Redesigning a minibinder against a BetI-type repressor domain

The binder covers a largely helical surface where nonpolar side chains and glycines lie among charged residues. That surface belongs to a BetI-type transcriptional repressor C-terminal domain-containing protein from Streptomyces purpureus. Every structure and outcome here is a prediction, with no binding measurement behind it.

Target sequence: MLEQPPPRAILRACLGGMLPLDDKSRIGHRVSAAYFARAVHDEELRTEAREGIPKLAAFFANLLRQAQDRGEIAADRDPDTEAMLLISLADGLTAYTLLDVQTPERAEELLDQHLGRLFTPADDSPERP

Starting binder, 93 residues: DDDDDDDDEDEDEREIVREAREENRDAFEEFLEELVKLDEPLEKDDDLSPDDLREIWGFYWKFQIENLREIVKYVFKEYGLEVDEDLLDLLDL

Predicted complex (target, then binder):
Amino acid sequence: MLEQPPPRAILRACLGGMLPLDDKSRIGHRVSAAYFARAVHDEELRTEAREGIPKLAAFFANLLRQAQDRGEIAADRDPDTEAMLLISLADGLTAYTLLDVQTPERAEELLDQHLGRLFTPADDSPERP
Amino acid sequence: DDDDDDDDEDEDEREIVREAREENRDAFEEFLEELVKLDEPLEKDDDLSPDDLREIWGFYWKFQIENLREIVKYVFKEYGLEVDEDLLDLLDL
């Protein structure tokens, strides 16, 4: 019956692993931020990122399509669009956590709030007032 | 008996991430050692060549992808399932 974990569980664990939630991961995200700052001014550096990021988006889109096929996400959502929005969200949460604009706990709360909205089926929703 | 069930799902997912990182500790510590060697040149980025920056990005990207692969394997393991290799292949860079 269940041949995979829930797609939401996989997705949330992966997105959380992309956030700077402890001191060690903050070091790695500082490296990424420095690379990004240079790559926006250097076409050769941008080529490397332009090949990798769409592959990550395809991975998240695959999970989102599985969730949609299971009725966990509304059928009118576009998994490819939502995947890029999730990566963009994680990058933004990372940036403001690195700058101490928000705590790691707050970054996780914002991620969970967004996932809660995304994983709300339209017609099969248990919302029955 | 579960008085914390309003937050248990989120804390369980955070714990999965933490445990996956602990299982991959040796690779994580090797990555940190490489980062420390590269961090000083990043602070003087006007001296870094494009090849140096590409190498730094390559190490960072490879580490992030391996971390995600380990997280996926750990989640499958927690559900008592064998990992889906087709899913992992999407994280093969």

Each round mutates the incumbent, the best binder so far, and is judged against it. Mutations come together, so their individual effects are inferred.

What happens with aspartate in place of Arg54, phenylalanine in place of Tyr60 and tyrosine in place of Leu81? The originals touch target Leu45, Gly28 and Ser32, and Glu3 to Pro5, respectively. Predicted affinity is about the same, so the incumbent stays. Tyr81 keeps leucine's partners, Phe60 shifts to target Val31, and Asp54 sits near the like charge of target Glu48.

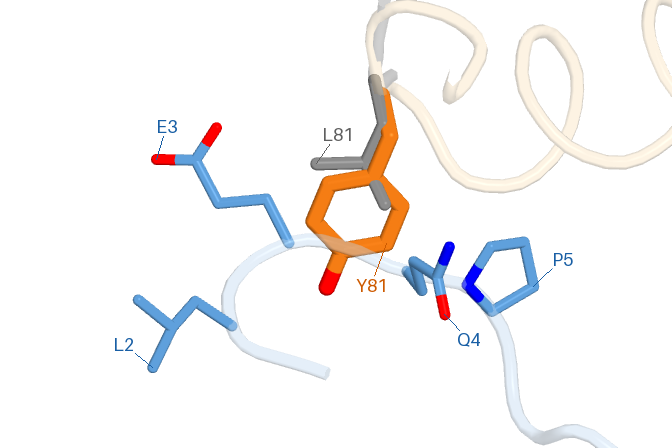
Tyrosine (orange) in place of Leu81 (gray), with target Leu2 to Pro5 (blue). Each close-up shows one of several predicted models, with close polar atoms joined by dashes; the text follows the consensus of the predictions, so the two can differ.

How does the binder fare with arginine in place of Glu13, asparagine in place of Leu68 and methionine in place of Leu81? Glu13 meets target Arg12, Leu68 meets Cys14 and Met18, and Leu81 meets Glu3 to Pro5. The modelled interface deteriorates. Met81 adds target Leu2, but Arg13 finds no steady partner and Asn68 loses Met18. A polar amide probably suits that nonpolar patch poorly.

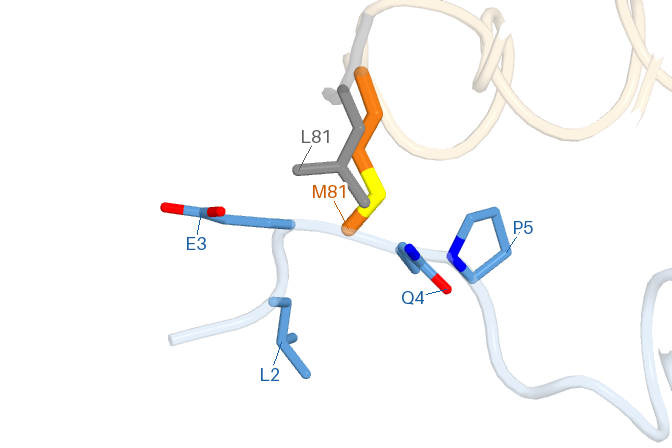
Methionine in place of Leu81, with target Leu2 to Pro5.

What about lysine in place of Pro50, tyrosine in place of Leu53 and methionine in place of Ile56? Pro50 grazes target Asp42 and Leu45, Leu53 rests against Arg38 and Leu45, and Ile56 brushes Val31. The trio is predicted to improve binding and becomes the incumbent. Lys50 forms salt bridges with target Asp42 and Glu44, Tyr53 adds Ala34, and Met56 settles against Val31 and Tyr35. Complementary charge and longer reach plausibly both help.

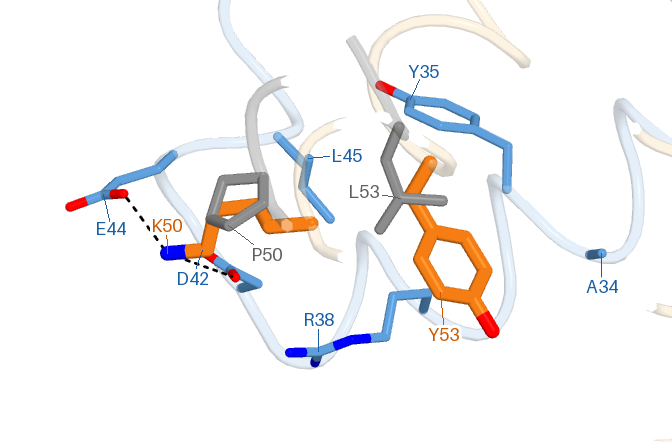
Tyrosine in place of Leu53 and lysine in place of Pro50, with target Ala34, Arg38, Asp42, Glu44 and Leu45.

What follows from tyrosine in place of Leu38, leucine in place of Gln64 and phenylalanine in place of Leu81? Leu38 touches target Val31, Gln64 skims Gly17, Met18 and His29, and Leu81 lies along Glu3 to Pro5. Predicted affinity hardly moves, and the incumbent remains. Tyr38 keeps Val31, Leu64 leans on Met18 and Phe81 adds target Leu2, so extra contact need not bring a gain.

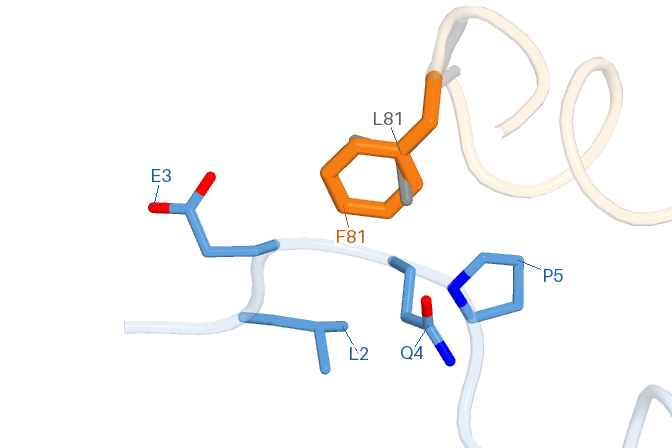
Phenylalanine in place of Leu81, with target Leu2 to Pro5.

What is the effect of valine in place of Leu68 and phenylalanine in place of both Leu90 and Leu91? Leu68 contacts target Cys14 and Met18, while the others share Phe59, with Leu90 also reaching Asn62. The binder is about as likely to bind, by the model, and is not adopted. Val68 switches to target Leu56 and Phe59. Phe90 disengages while Phe91 covers target Ala58, Phe59 and Asn62, perhaps compensating.

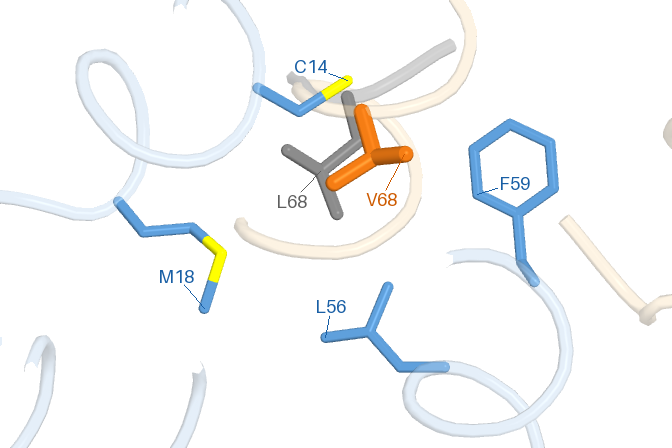
Valine in place of Leu68, with target Cys14, Met18, Leu56 and Phe59.

What do leucine in place of Lys50, valine in place of Trp61 and methionine in place of Phe76 bring? Lys50 pairs with target Asp42 and Glu44, Trp61 covers Gly52, Ile53 and Leu56, and Phe76 meets Gln4, Pro5 and Ile10. Predicted affinity is far lower. Leu50 cannot form salt bridges, Val61 has no steady partner, and Met76 retains only Pro5. Losing a charge and two large rings probably weakens several anchors at once.

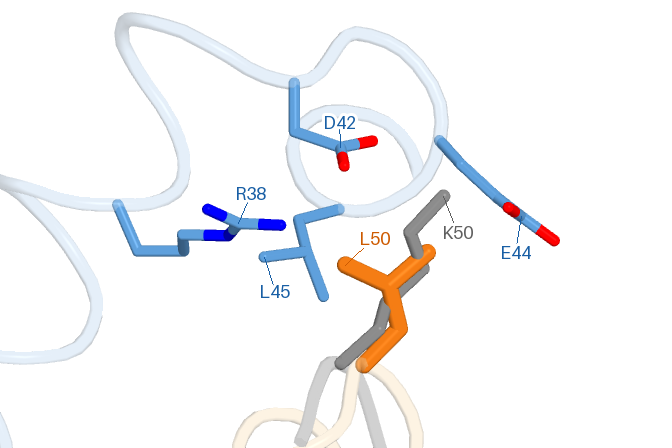
Leucine in place of Lys50, with target Arg38, Asp42, Glu44 and Leu45.

How does the model respond to asparagine in place of Asp1, phenylalanine in place of Tyr60 and methionine in place of Leu90? Asp1 has no lasting target contact, Tyr60 touches target Gly28, His29 and Ser32, and Leu90 touches Phe59 and Asn62. The modelled interface is about as good, leaving the incumbent in place. Asn1 stays free and Met90 adds target Ala58. Phe60 keeps tyrosine's partners, suggesting the hydroxyl is dispensable.

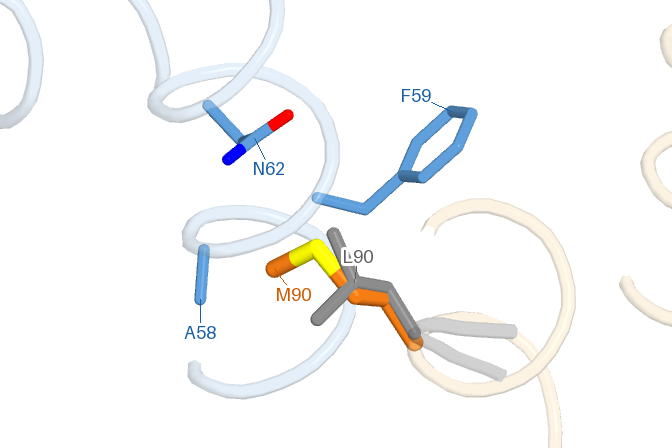
Methionine in place of Leu90, with target Ala58, Phe59 and Asn62.

What comes of glutamate in place of Arg25, tryptophan in place of Tyr53 and tyrosine in place of Leu68? Arg25 sits near the like charge of target Lys24, Tyr53 contacts Ala34, Arg38 and Leu45, and Leu68 contacts Cys14 and Met18. The set is predicted to impair binding. Glu25 finds no partner, while Trp53 adds target Tyr35 and Tyr68 adds Leu56. Binder Met56 and Trp57 each lose a contact, so the bulkier rings may disturb nearby packing.

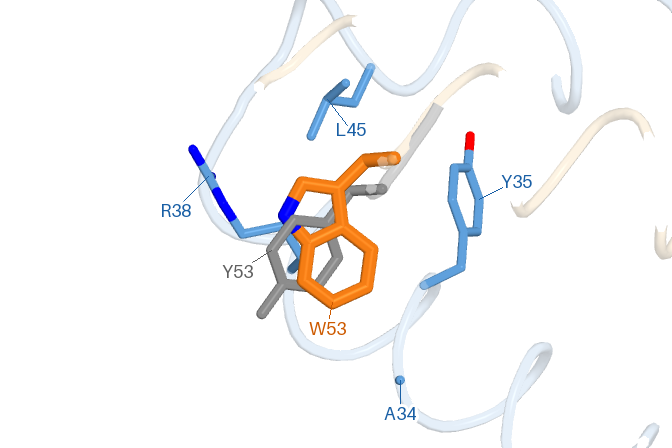
Tryptophan in place of Tyr53, with target Ala34, Tyr35, Arg38 and Leu45.

Where do glutamine in place of Glu13, phenylalanine in place of Tyr60 and leucine in place of Gln64 lead? Glu13 currently lacks a steady partner, Tyr60 meets target Gly28, His29 and Ser32, and Gln64 grazes Gly17, Met18 and His29. Predicted affinity holds level, and the incumbent stands. Gln13 hydrogen-bonds to target Arg12 and the Ala13 backbone, Phe60 keeps the same neighbors, and Leu64 meets Met18. The new bonds may merely replace bonds to water.

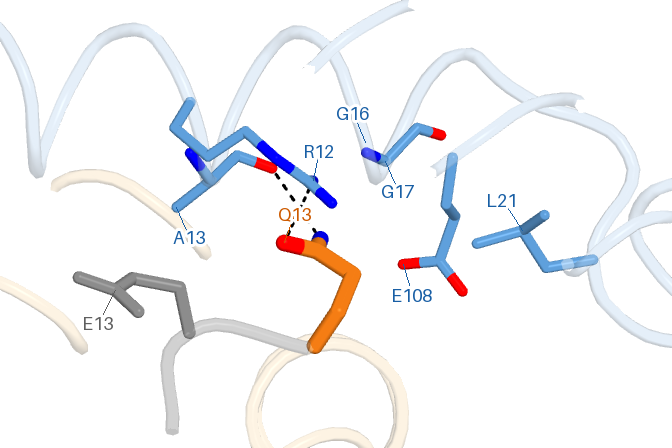
Glutamine in place of Glu13, with the old binder overlaid on the new pose, near target Arg12, Ala13, Gly16 and Gly17.

What happens with alanine in place of Leu32, phenylalanine in place of Trp61 and arginine in place of Leu93? The originals touch target Lys24; Gly52, Ile53 and Leu56; and Lys55 and Leu56, respectively. The binder is less likely to bind, by the model. Ala32 disengages, Phe61 keeps only Gly52, and Arg93 keeps only Lys55. Lost nonpolar coverage, especially of target Leu56, is a likely cause.

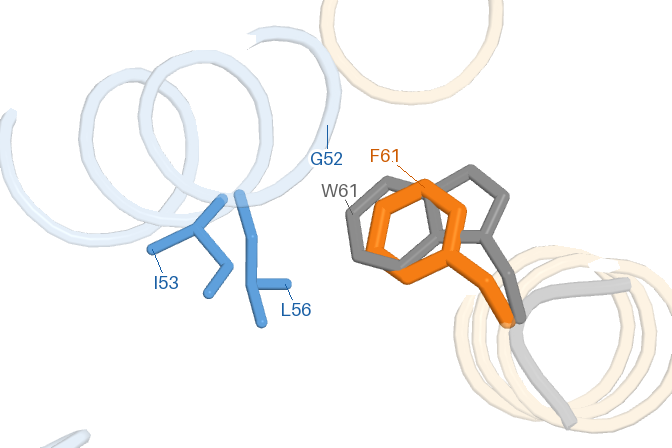
Phenylalanine in place of Trp61, with target Gly52, Ile53 and Leu56.

What about leucine in place of Tyr53, asparagine in place of Gln64 and histidine in place of Phe76? Tyr53 lies against target Ala34, Arg38 and Leu45, Gln64 brushes Gly17, Met18 and His29, and Phe76 meets Gln4, Pro5 and Ile10. The modelled interface deteriorates sharply. No reliable binding arrangement emerges, so contacts cannot explain the loss. The starting binder managed with Leu53, which casts some suspicion on the other mutations.

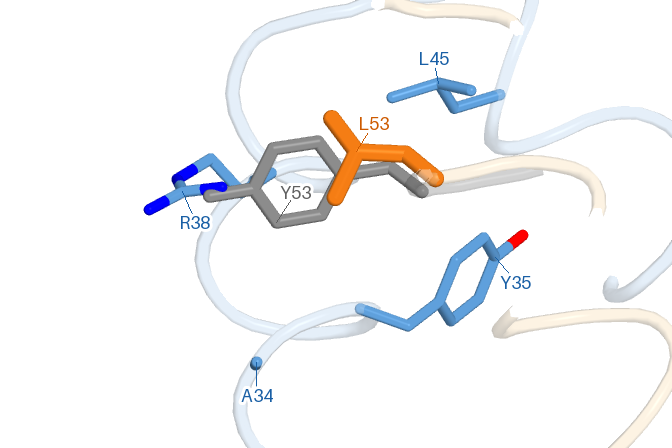
Leucine in place of Tyr53, with target Ala34, Tyr35, Arg38 and Leu45.

How do isoleucine in place of Arg21, arginine in place of Ile71 and lysine in place of Leu87 fare? Arg21 currently has no steady partner, Ile71 contacts target Ala13 and Cys14, and Leu87 contacts Phe59 and Leu63. Predicted affinity is much lower. Ile21 stays unengaged, Arg71 hydrogen-bonds to the Ala13 backbone but loses Cys14, and Lys87 only skims Phe59. Putting charges against nonpolar surface probably costs more than the bond returns.

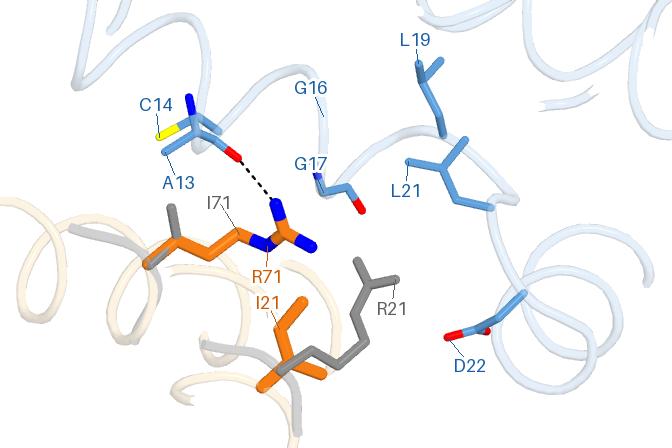
Arginine in place of Ile71 and isoleucine in place of Arg21, with target Ala13, Cys14, Gly17 and Asp22.

What follows from tyrosine in place of Arg21, leucine in place of Met56 and arginine in place of Tyr79? Arg21 is unengaged, Met56 touches target Val31 and Tyr35, and Tyr79 spans Leu2, Pro5, Pro6 and Ala9. These mutations are predicted to impair binding. Tyr21 gains target Lys24, but Leu56 loses Tyr35 and Arg79 keeps only Pro5. A flat ring probably fits the prolines better than a flexible, charged chain.

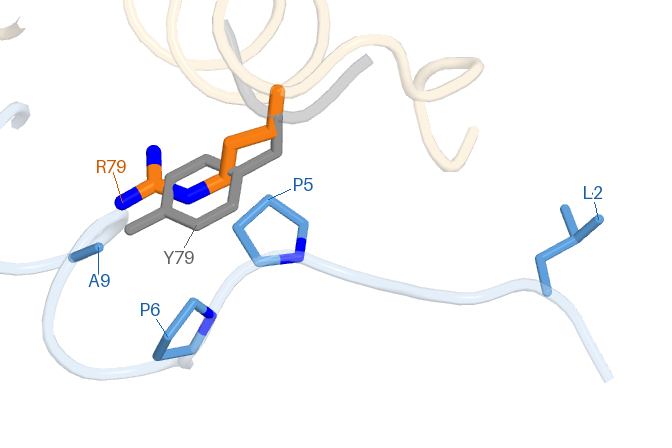
Arginine in place of Tyr79, with target Leu2, Pro5, Pro6 and Ala9.

What is the effect of serine in place of Gly58, phenylalanine in place of Tyr60 and leucine in place of Asn67? Gly58 has no lasting contact, Tyr60 meets target Gly28, His29 and Ser32, and Asn67 hydrogen-bonds to the Gly17 backbone. The modelled interface improves, and this design becomes the incumbent. Ser58 grazes target Glu48, Phe60 keeps tyrosine's partners, and Leu67 lies against Gly17. Phe60 brought no gain in earlier combinations, so the others are likelier contributors, perhaps by steadying their helix and covering the target's glycine.

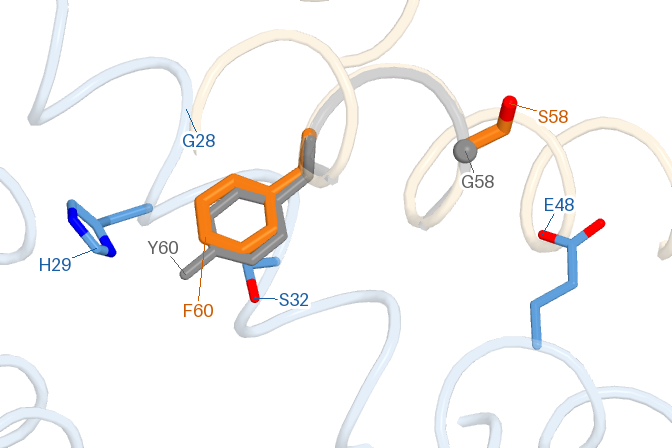
Phenylalanine in place of Tyr60 and serine in place of Gly58, with target Gly28, His29, Ser32 and Glu48.

What do phenylalanine in place of Trp61, leucine in place of Gln64 and valine in place of Leu93 bring? Trp61 covers target Gly52, Ile53 and Leu56, Gln64 now bonds to the Gly17 backbone and touches Met18, and Leu93 meets Lys55 and Leu56. Predicted affinity is lower. Phe61 again keeps only Gly52, Leu64 loses the hydrogen bond, and Val93 just brushes Lys55. Leu64 was tolerated before, so uncovering target Leu56 is the stronger suspect.

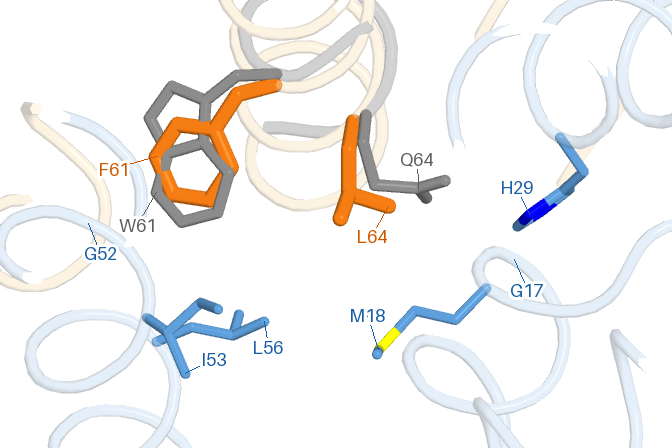
Phenylalanine in place of Trp61 and leucine in place of Gln64, with target Gly17, Met18, Gly52, Ile53 and Leu56.

What comes of serine in place of Leu35, histidine in place of Tyr53 and glutamine in place of Phe60? Leu35 touches target Val31, Tyr53 touches Ala34, Arg38 and Leu45, and Phe60 touches Gly28, His29 and Ser32. By the model, the binder is far less likely to bind. Ser35 and Gln60 make only glancing contact, and His53 loses Leu45. Smaller, more polar side chains probably leave this target helix poorly covered.

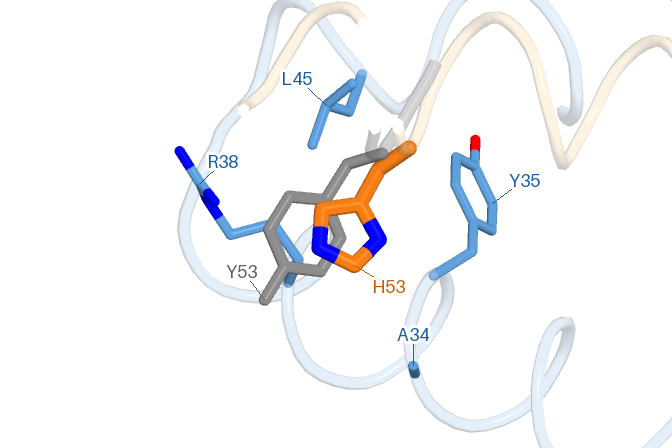
Histidine in place of Tyr53, with target Ala34, Tyr35, Arg38 and Leu45.

How does the binder respond to lysine in place of Arg21, glutamate in place of Asp39 and asparagine in place of Leu91? Arg21 now engages target Asp22, Lys24 and Ser25, Asp39 pairs with Arg30 and touches Ile27 and Val31, and Leu91 meets Phe59. The modelled interface deteriorates. Both salt bridges survive, but Lys21 loses Lys24, Glu39 loses Ile27, and Asn91 disengages. Since phenylalanine was tolerated at 91, lost nonpolar character there may matter.

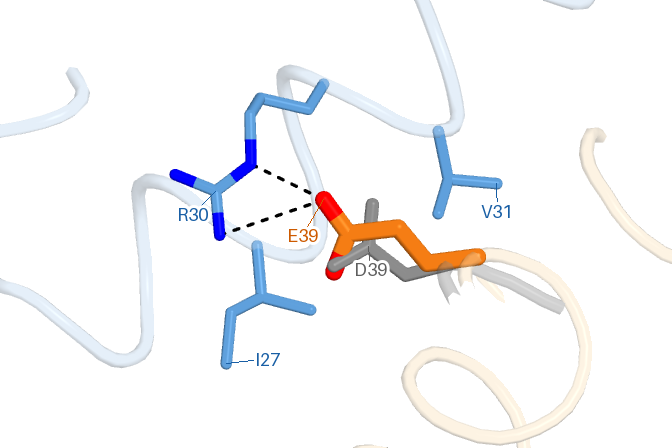
Glutamate in place of Asp39, with target Ile27, Arg30 and Val31.

What happens with alanine in place of Arg14, glutamine in place of Arg54 and phenylalanine in place of Leu81? Arg14 forms salt bridges with target Glu105 and Glu108, Arg54 touches Leu45, and Leu81 meets Glu3 to Pro5. Predicted affinity is essentially unchanged, and the incumbent stays. Gln54 keeps Leu45, Phe81 adds target Leu2, and Ala14 loses the salt bridges, which apparently contribute little.

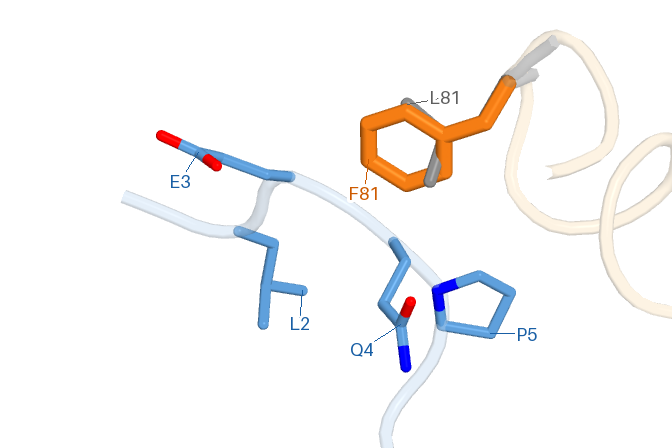
Phenylalanine in place of Leu81, with target Leu2 to Pro5.

The best design overall combines the mutations of rounds three and fourteen: Lys50, Tyr53, Met56, Ser58, Phe60 and Leu67, all on the binder's third helix. Its interface is confidently modelled, and it is predicted to bind far better than the starting binder.

Final sequence: DDDDDDDDEDEDEREIVREAREENRDAFEEFLEELVKLDEPLEKDDDLSKDDYREMWSFFWKFQIELLREIVKYVFKEYGLEVDEDLLDLLDL

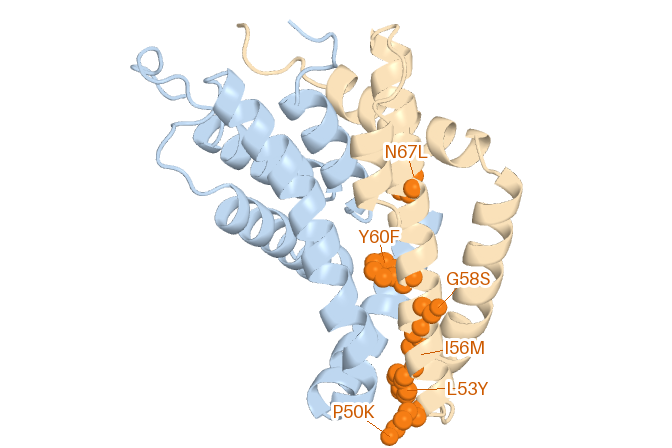
The final complex, with the target pale blue, the binder pale orange and side chains that differ from the start as orange spheres.

The predictions favor a binder whose third helix presents a long, mostly nonpolar face. That means tryptophan at 61 over target Gly52, Ile53 and Leu56, an aromatic ring at 60 over Gly28, and Tyr53 and Met56 around target Ala34. They also favor aliphatic residues at 67, 68 and 71, and Phe76 and Tyr79 against target Pro5. Beyond that helix, nonpolar residues at 87 and 91 suit target Phe59, and Leu35 suits Val31. Lysine at 50 complements target Asp42 and Glu44, while positions 14, 54 and 81 appear tolerant. The modelled results argue against shrinking Trp61, putting polar or charged groups on the nonpolar patches, and adding bulk merely to gain contacts.